The target is PurQ from Koribacter versatilis, a subunit of the purine biosynthesis enzyme phosphoribosylformylglycinamidine synthase. The site spans one face of a helix, a pair of strands and several loops rich in glycine and tyrosine.

Target sequence: MKFGVLIFPGSNCDHDAHWVLGQVAKQPVTFLWHESHDLENCDAIVVPGGFAYGDYLRTGAIAKFSPVMEAVRKFADKGGLVIGICNGFQILTESGLLPGALLRNEGLKYICKPVNIRVETTDAPFTQGLKKGEVLQVPIGHMEGNYVCDDATLAELKKQDRIVFRYATPDGQITREANPNGSIENIAGICNEGRNVLGMMPHPERASENELGMTDGFRIFESMVGAMAKR

The starting design is a three-helix minibinder of 74 residues: LRSIYLVALMEEFYRLVEEGGPADELEELADEMAELFIELAKTMFPSPAYKKYAEANIELSRMFVREAREREAQ

Predicted starting complex, target first:
């Protein structure tokens, strides 16, 4: 299974994703520059986070108009696997691949800490290897992680079982104190109608090996690899 | 060689940019980042895509150093 990791000016978590997919998951992995029109026959695309300066409009504008995102949209429309992590989730919403928006955290501060996310559905390639209701420990690092959407969108996400992760306590309770950024209904990750595009705020690529102190994030990539092996 | 260290430098650099940090500190971080970008482009990630990414990030960090120096000069 070949992974393409997009790289943009100012992205930084692309290094972690490339390392995890190539060295831990033992999969073919390549970088794809944002001006490319060619996805190099990748089976899955990673839209990385880590644009560390706080102008989300500037970040989204660069990525939204990038030629590579036009190619990613066509790839996703054909059922190709796409995961957007942190700012990558923002890029997916700005590009129209996912609904809603990411706003500034309620505390108006950069947040960097481990959080717990509960698996809300296993009916997706990203979570098929997991169990519904189980809790993963994964770090966050963002200024604009506050997911919002209108009532009609929220109702549709719920009806179609497209809320993939919610922030939770270690024992799986959905509480306000478990929500680090104020996201609507503790949403930490959503998928599209086709269930082949995931946007999530926590960083699974930073929770994928013992040397980082957290390994639960690797299970998401492992699920993706397993899903592609069935195809 | 040290992609984890480079990522840590990028995070520190952009945190200081956000805070309006001193131009001298930003320049020191930008210089160290530039050395690592060039090294990784030759060693761990020898690809045209990574080379373009490295060059763009070096230019971007230099831009923020210039902005910090202009802020300090007014």
């Amino acid at each position: 299974m070949k992974f393409g990791v997009l790289i943009f000016p100012g992205s930084n978590c692309d290094h972690d994703a490339h390392w995890v997919l190539g060295q831990v998951a033992k999969q073919p992995v390549t970088f794809l520059w944002h001006e490319s029109h060619d996805l190099e026959n990748c089976d899955a695309i990673v839209v990385p986070g880590g644009f560390a300066y706080g102008d989300y409009l500037r970040t989204g504008a660069i990525a939204k108009f990038s030629p590579v995102m036009e190619a990613v949209r066509k790839f996703a429309d054909k059922g190709g696997l796409v995961i957007g992590i942190c700012n990558g989730f923002q890029i997916l919403t700005e590009s129209g691949l996912l609904p809603g928006a990411l706003l500034r955290n309620e505390g108006l501060k950069y947040i960097c800490k481990p959080v717990n996310i509960r698996v809300e559905t296993t009916d997706a390639p990203f979570t098929q290897g997991l169990k519904k209701g189980e809790v993963l420990q994964v770090p966050i690092g963002h200024m604009e992680g506050n997911y919002v959407c209108d009532d009609a969108t929220l109702a549709e996400l719920k009806k179609q079982d497209r809320i993939v992760f919610r922030y939770a306590t270690p024992d799986g309770q959905i509480t306000r104190e478990a929500n680090p950024n104020g996201s609507i209904e503790n949403i930490a990750g959503i998928c599209n109608e086709g269930r082949n595009v995931l946007g999530m705020m926590p960083h699974p690529e930073r929770a994928s090996e013992n040397e980082l102190g957290m390994t639960d994030g690797f299970r998401i990539f492992e699920s993706m690899v397993g899903a592609m092996a069935k195809r | 060689l040290r992609s984890i260290y480079l990522v840590a430098l990028m995070e520190e650099f952009y945190r200081l940019v956000e805070e309006g940090g001193p131009a001298d500190e930003l320049e020191e971080l930008a210089d160290e980042m530039a050395e690592l970008f060039i090294e990784l482009a030759k060693t761990m990630f020898p690809s045209p895509a990574y080379k373009k990414y490295a060059e763009a990030n070096i230019e971007l960090s230099r831009m923020f150093v210039r902005e910090a120096r202009e802020r300090e000069a007014q």

All structures and outcomes here are computed rather than measured, so real binding may differ. Each round is compared with the reference, meaning the best design so far, and its substitutions are kept only if it becomes the new reference. Note that both chains have a Tyr53.

Round 1 tries Y14W+L40S+M63Y, which comes out level with the starting design in the prediction. Binder Tyr14 on helix 1 originally rests against target Ala52 and Tyr53, while the other two positions make little or no contact. The variant cannot be placed reliably, so its contacts offer no explanation.

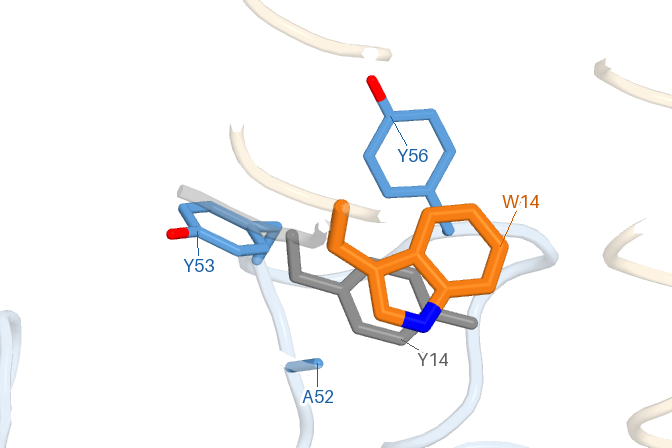
Y14W near target Ala52, Tyr53 and Tyr56, with the old side chain in gray, the new one in orange and target residues in blue. Here and below, any dashes link polar atoms that lie close in one sampled model; only those that persist from model to model count as bonds in the text.

In round 2, E18N+L40F ties with the reference in silico. Binder Glu18 only grazes the target, whereas Asn18 lies against target Tyr56 and hydrogen bonds to its backbone. Position 40 stays marginal. Salt bridges are both gained and lost elsewhere, so the changes may cancel.

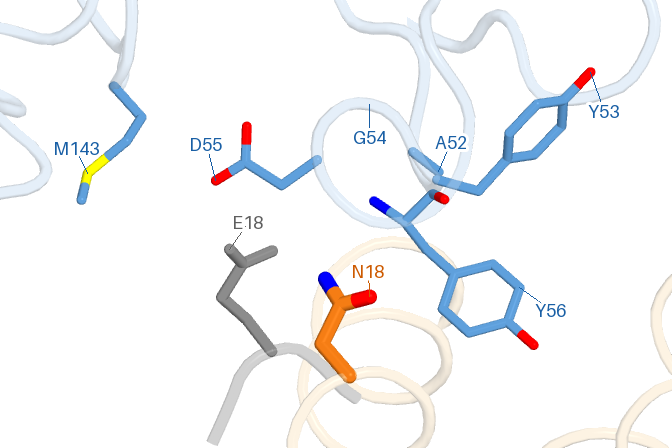
E18N beside target Tyr53, Tyr56 and Met143.

Round 3, Y53F+M63W+F64S, underperforms in silico. In the reference, binder Tyr53 on helix 3 nestles among target Ile7, Phe8, His15 and Trp33, hydrogen bonding to Asp14 and the Ser11 backbone. Phenylalanine lacks the hydroxyl, and F64S removes a ring that meets target Tyr53. Either could matter, but the new pose is uncertain.

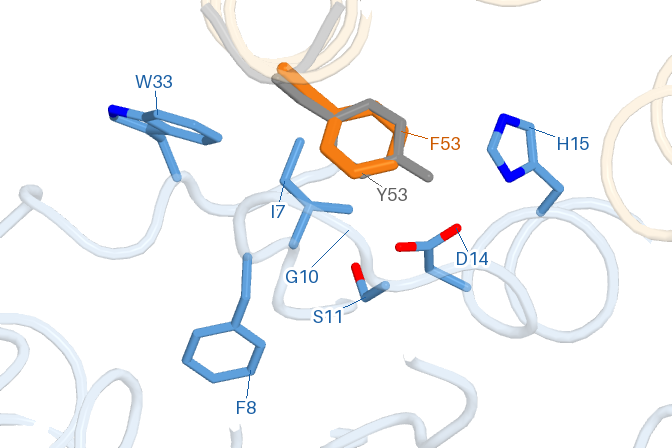
Y53F among target Ile7, Phe8, Ser11, Asp14, His15 and Trp33.

With M10T+K52M+Y53I, round 4 comes out behind in the prediction. Besides replacing the same tyrosine, it alters binder Met10, which touches target Asn12, and binder Lys52, which lies along target Trp33. No dependable pose emerges, and the three effects cannot be separated.

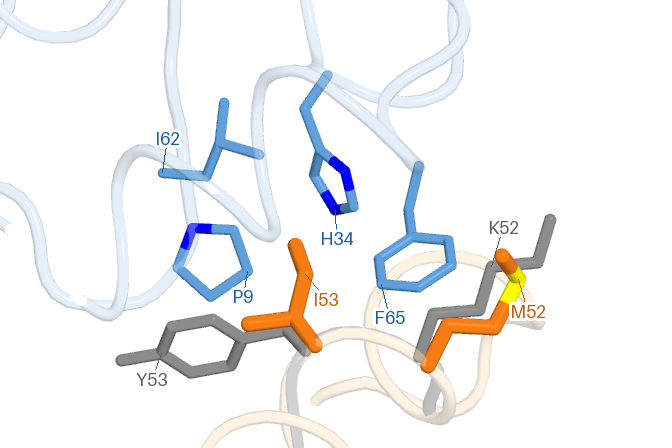
Y53I+K52M with the old binder laid onto the new pose, near target Pro9, His34, Ile62 and Phe65.

Round 5 tests L6S+Y53K+F64Q, and the prediction is about even. Binder Leu6 is peripheral, but Tyr53 and Phe64 both put rings against the target, so the tie is unexplained. Without a trustworthy pose, it is no evidence that lysine fits the tyrosine's pocket.

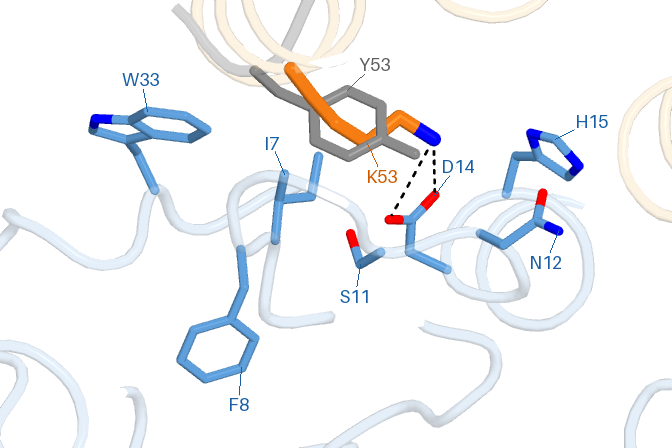
Y53K near target Ile7, Phe8, Asp14, His15 and Trp33.

F45Y+A49G, in round 6, also matches the reference in silico. Binder Phe45, in a loop, originally covers target His15, His18 and Phe31, and binder Ala49 sits against target Phe31 and Trp33. Where their replacements lie is unresolved.

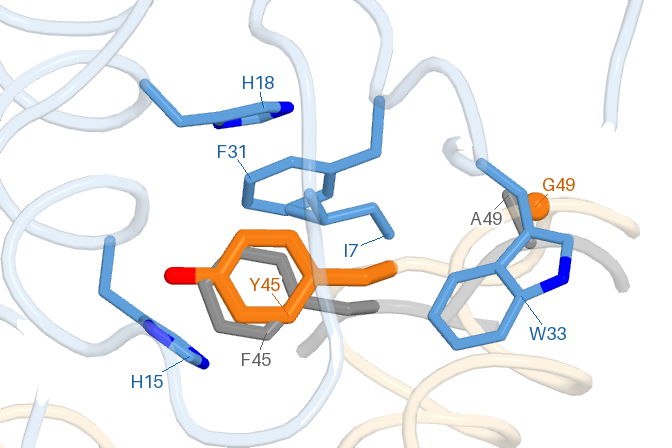
F45Y+A49G near target His15, His18, Phe31 and Trp33.

Round 7 brings M10Q+E18F+A56E, which underperforms in silico. Binder Ala56 fits against target Pro9 and Trp33, a nonpolar spot that may suit a larger, charged glutamate poorly. That is only an inference, since the pose is unreliable and two helix 1 positions change too.

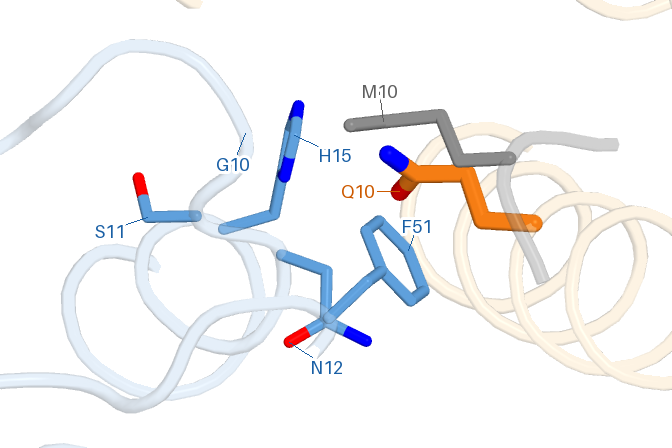
M10Q near target Gly10, Ser11 and Asn12.

In round 8, V7F+M10R+E18N comes out level in the prediction. Where binder Met10 simply touches target Asn12, Arg10 hydrogen bonds to it and to the backbone of target Pro9 and Ser11. Binder Phe7 trades target His15 for Arg206. The pose shifts and binder Glu11 loses its salt bridge to target Arg206, perhaps offsetting the new bonds.

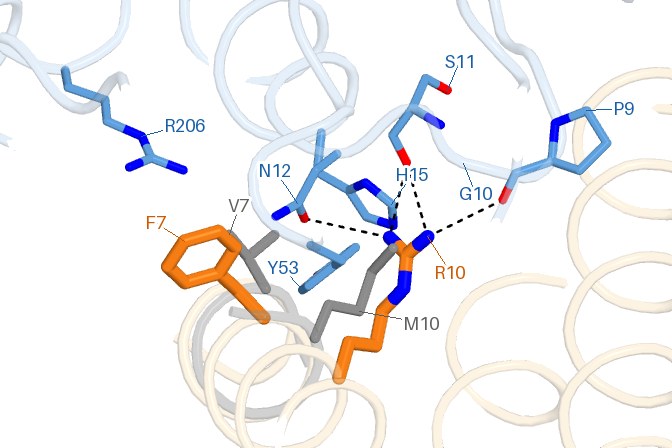
M10R+V7F near target Pro9, Ser11, Asn12 and Arg206.

Round 9, V7L+Y53S+A56H, falls behind in the prediction. Serine is much too small to fill the space of binder Tyr53, and histidine adds bulk where binder Ala56 meets target Pro9 and Trp33. Both are plausible costs, though there is no firm pose to check them against.

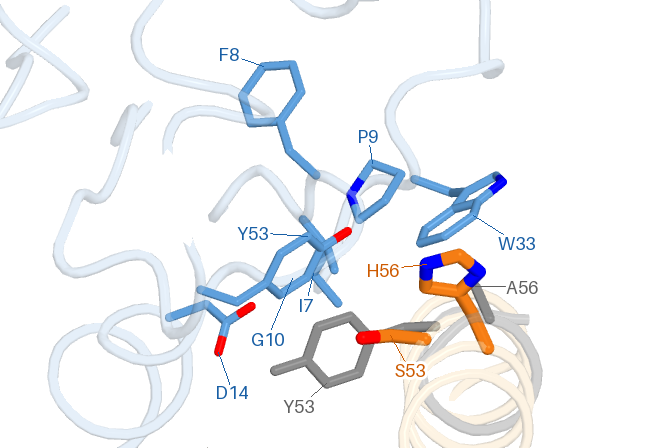
Y53S+A56H near target Ile7, Phe8, Pro9 and Trp33.

Round 10 tries S3W+V7Y, which outperforms the reference in silico. On helix 1, binder Ser3 touches only target His15, while Trp3 also reaches target Trp19 and hydrogen bonds to Asp16. Binder Tyr7 keeps valine's contacts with target Asn12 and His15 and adds hydrogen bonds to Asp16 and the Asn12 backbone. Large rings bearing a donor seem to suit this mixed aromatic and acidic surface. Both substitutions enter the new reference.

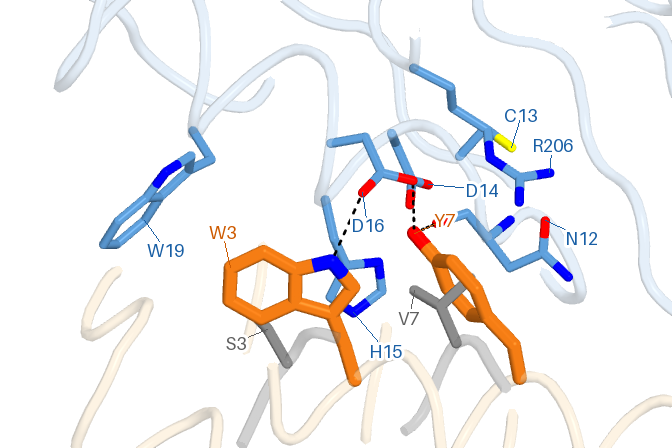
V7Y+S3W near target Asn12, His15, Asp16 and Trp19.

I4E+Y7V+E18R, in round 11, holds even in silico. Returning binder position 7 to valine removes its hydrogen bonds, Glu4 brings a like charge close to target Asp16, and binder Arg18 hardly reaches the target. The tie hints that Trp3 supplies more of the preceding gain than Tyr7, without isolating it.

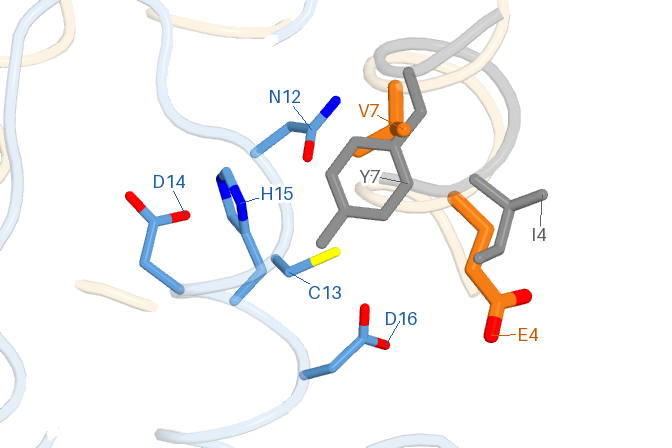
Y7V+I4E near target Asn12, His15 and Asp16.

With E18F+D31E+S47E, round 12 comes out ahead in the prediction. Binder Glu18 has no steady partner, but Phe18 rests on target Tyr53. In the binder's loop, Ser47 only brushes target Phe31, whereas Glu47 hydrogen bonds to that residue's backbone and to target His18 and Thr30. Position 31 of the binder stays off the interface. Either new patch could account for the gain, and all three substitutions are carried forward.

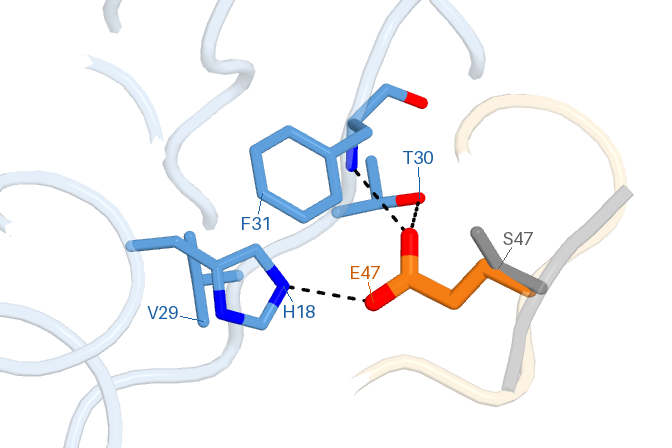
S47E beside target His18, Thr30 and Phe31.

Round 13 tests W3Y+L26I+A49S and underperforms in silico. Binder Tyr3 covers the same residues as Trp3 but lacks its hydrogen bond to target Asp16 here. Binder Ser49 adds bonds to the backbone of target Phe31 and Trp33, and position 26 remains out of contact. Helix 1 also loses packing against target Tyr53, Tyr56 and Leu57, which may outweigh the additions.

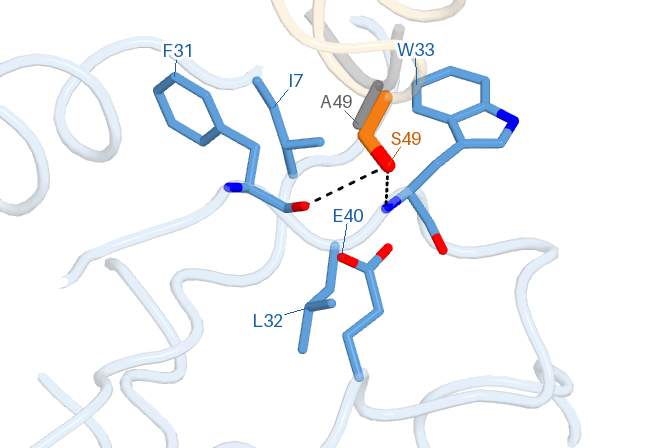
A49S beside target Phe31, Leu32 and Trp33.

In round 14, W3T+E11L+F18L comes out far behind in the prediction. Binder Thr3 merely skims target His15, giving up tryptophan's hold on target Asp16 and Trp19. Binder Leu11 moves from target Phe51 to Tyr53, which Leu18 still touches. The lost ring at position 3 is the likeliest cause, though it is not tested alone.

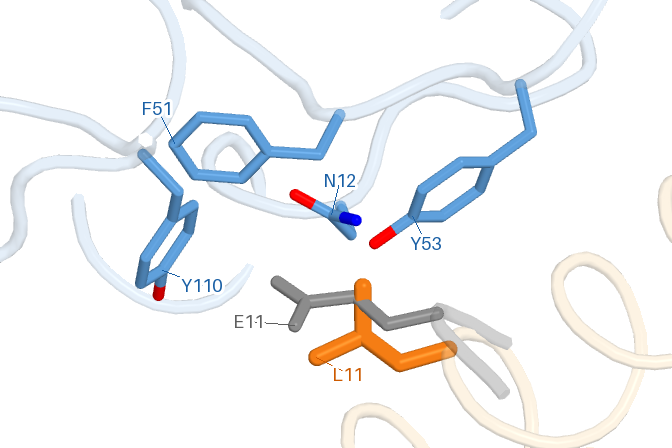
E11L near target Phe51, Tyr53 and Tyr110.

Round 15, W3Y+M44L+E47S, outperforms the reference in silico. This time binder Tyr3 keeps both the packing and the hydrogen bond to target Asp16. Binder Leu44 has less contact with target Trp19 than methionine has, but binder Leu1 now settles against that ring. Ser47 gives up the glutamate's hydrogen bonds, suggesting they are dispensable, while binder Glu11 and Tyr14 gain contact with target Tyr53. The benefit may lie in these indirect adjustments, and the variant becomes the reference.

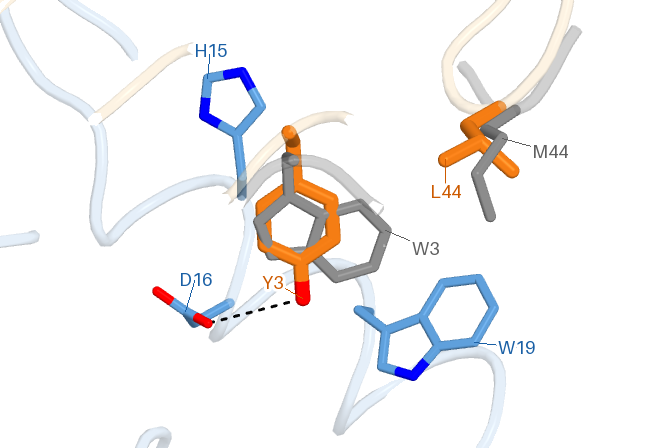
W3Y+M44L near target His15, Asp16 and Trp19.

Y3H+Y7F+F18N, in round 16, underperforms by a wide margin in silico. Binder His3 retains only target His15, losing Asp16 and Trp19, while binder Phe7 still meets target Asn12. Binder Asn18 scarcely reaches target Tyr53 and Tyr56, where Phe18 sits snugly. Helix 1 thus loses aromatic packing at both ends, which could explain the size of the drop.

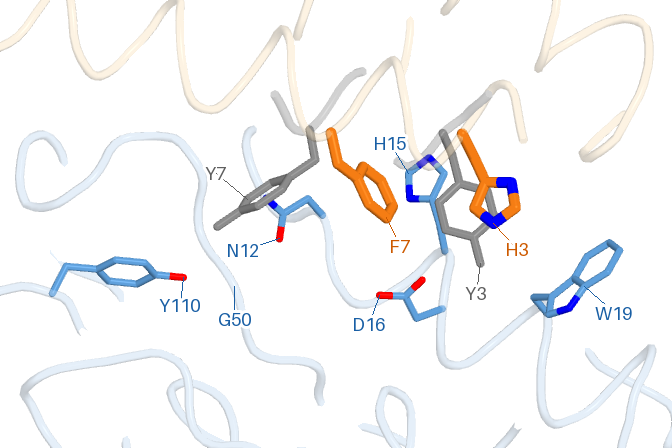
Y7F+Y3H near target Asn12, His15, Asp16 and Trp19.

Round 17 brings Y3T+E11W, which lands far behind in the prediction. Along with the ring at position 3, it removes binder Glu11, which lies against target Tyr53 and Tyr110 and hydrogen bonds to the former's backbone. The new pose is uncertain. As in round 14, positions 3 and 11 change together, so either may be responsible.

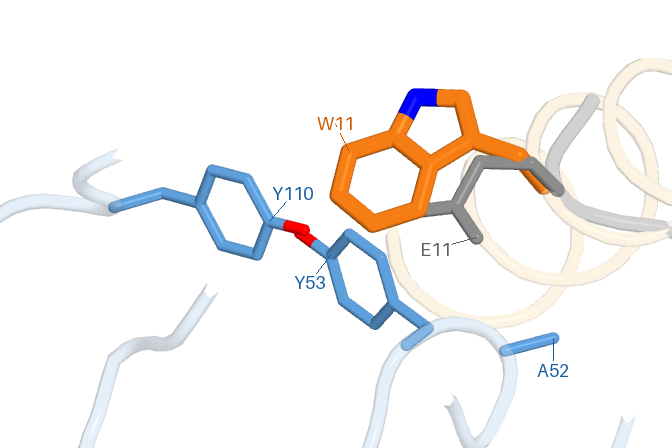
E11W near target Ala52, Tyr53 and Tyr110.

In round 18, R15W+Y50L+Y53M heavily underperforms in silico. In the reference, binder Tyr50 contacts target Ile7 and Phe31 and hydrogen bonds to His15, next to binder Tyr53, while binder Arg15 leans on target Tyr53. Losing both helix 3 tyrosines plausibly undoes that patch, although the variant has no reliable placement.

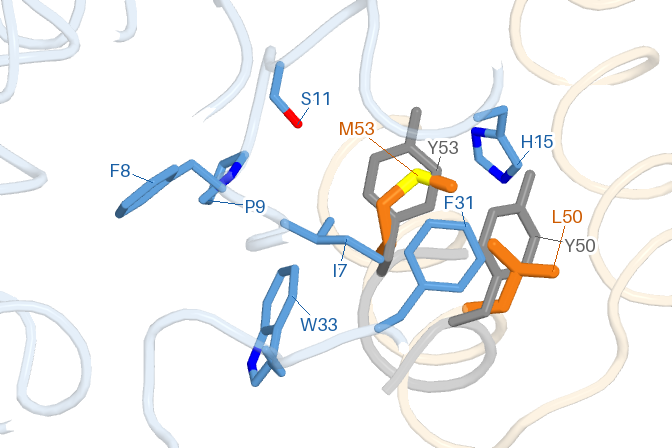
Y53M+Y50L near target Ile7, Phe8, His15, Phe31 and Trp33.

Round 19 tries R15L+S47M+Y50S, which comes out behind in the prediction. Binder Ser50 still hydrogen bonds to target His15 but loses the ring's packing. Binder Leu15 adds contacts with target Tyr110 and Met143, and binder Met47 rests on target Phe31, yet the pose shifts and binder Tyr3 lets go of target Asp16. A hydroxyl alone appears insufficient at position 50.

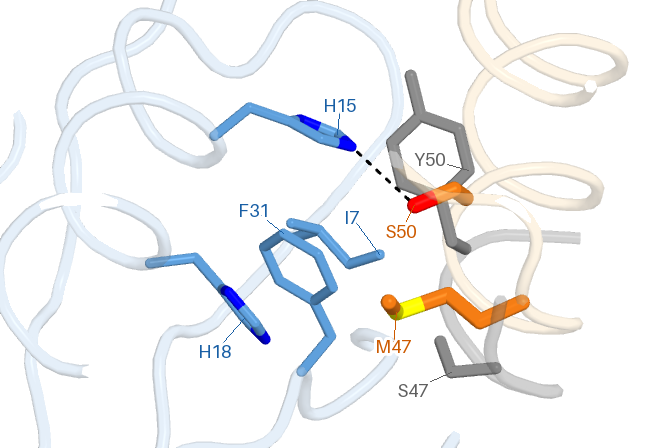
Y50S+S47M near target Ile7, His15, His18 and Phe31.

The best design overall is the one from round 15: LRYIYLYALMEEFYRLVFEGGPADELEELAEEMAELFIELAKTLFPSPAYKKYAEANIELSRMFVREAREREAQ

It differs from the start by S3Y+V7Y+E18F+D31E+M44L and comes out far ahead of it in the prediction, with moderate confidence in the modelled interface.

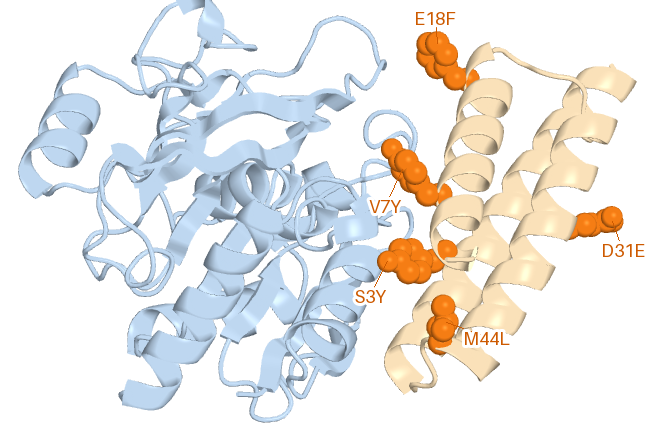
The whole final complex, with the target in pale blue, the binder in pale orange and side chains that differ from the start as orange spheres.

For this target, the predictions favor aromatic side chains on three patches. Against target His15, Asp16 and Trp19, binder position 3 does best with tryptophan or tyrosine placed to hydrogen bond to the aspartate, while position 7 looks more tolerant. Against the target loop bearing Tyr53, Tyr56 and Leu57, the favored arrangement has binder Tyr14 and Phe18, supported by Glu11 and Phe64. Against target Ile7, Phe8, Phe31 and Trp33, it has binder Tyr50 and Tyr53, which supply both rings and hydrogen bonds, flanked by Phe45 and small alanines at 49 and 56.

The predictions generally disfavor designs with smaller residues at binder position 3, replacements for Glu11, Tyr50 or Tyr53, loss of Phe18 once it is present, or bulk at 56. These trends come from combined substitutions, and one design carrying Y53K does tie. Extra hydrogen bonds alone are a poor guide, since designs that add them while losing contacts elsewhere often come out level or behind.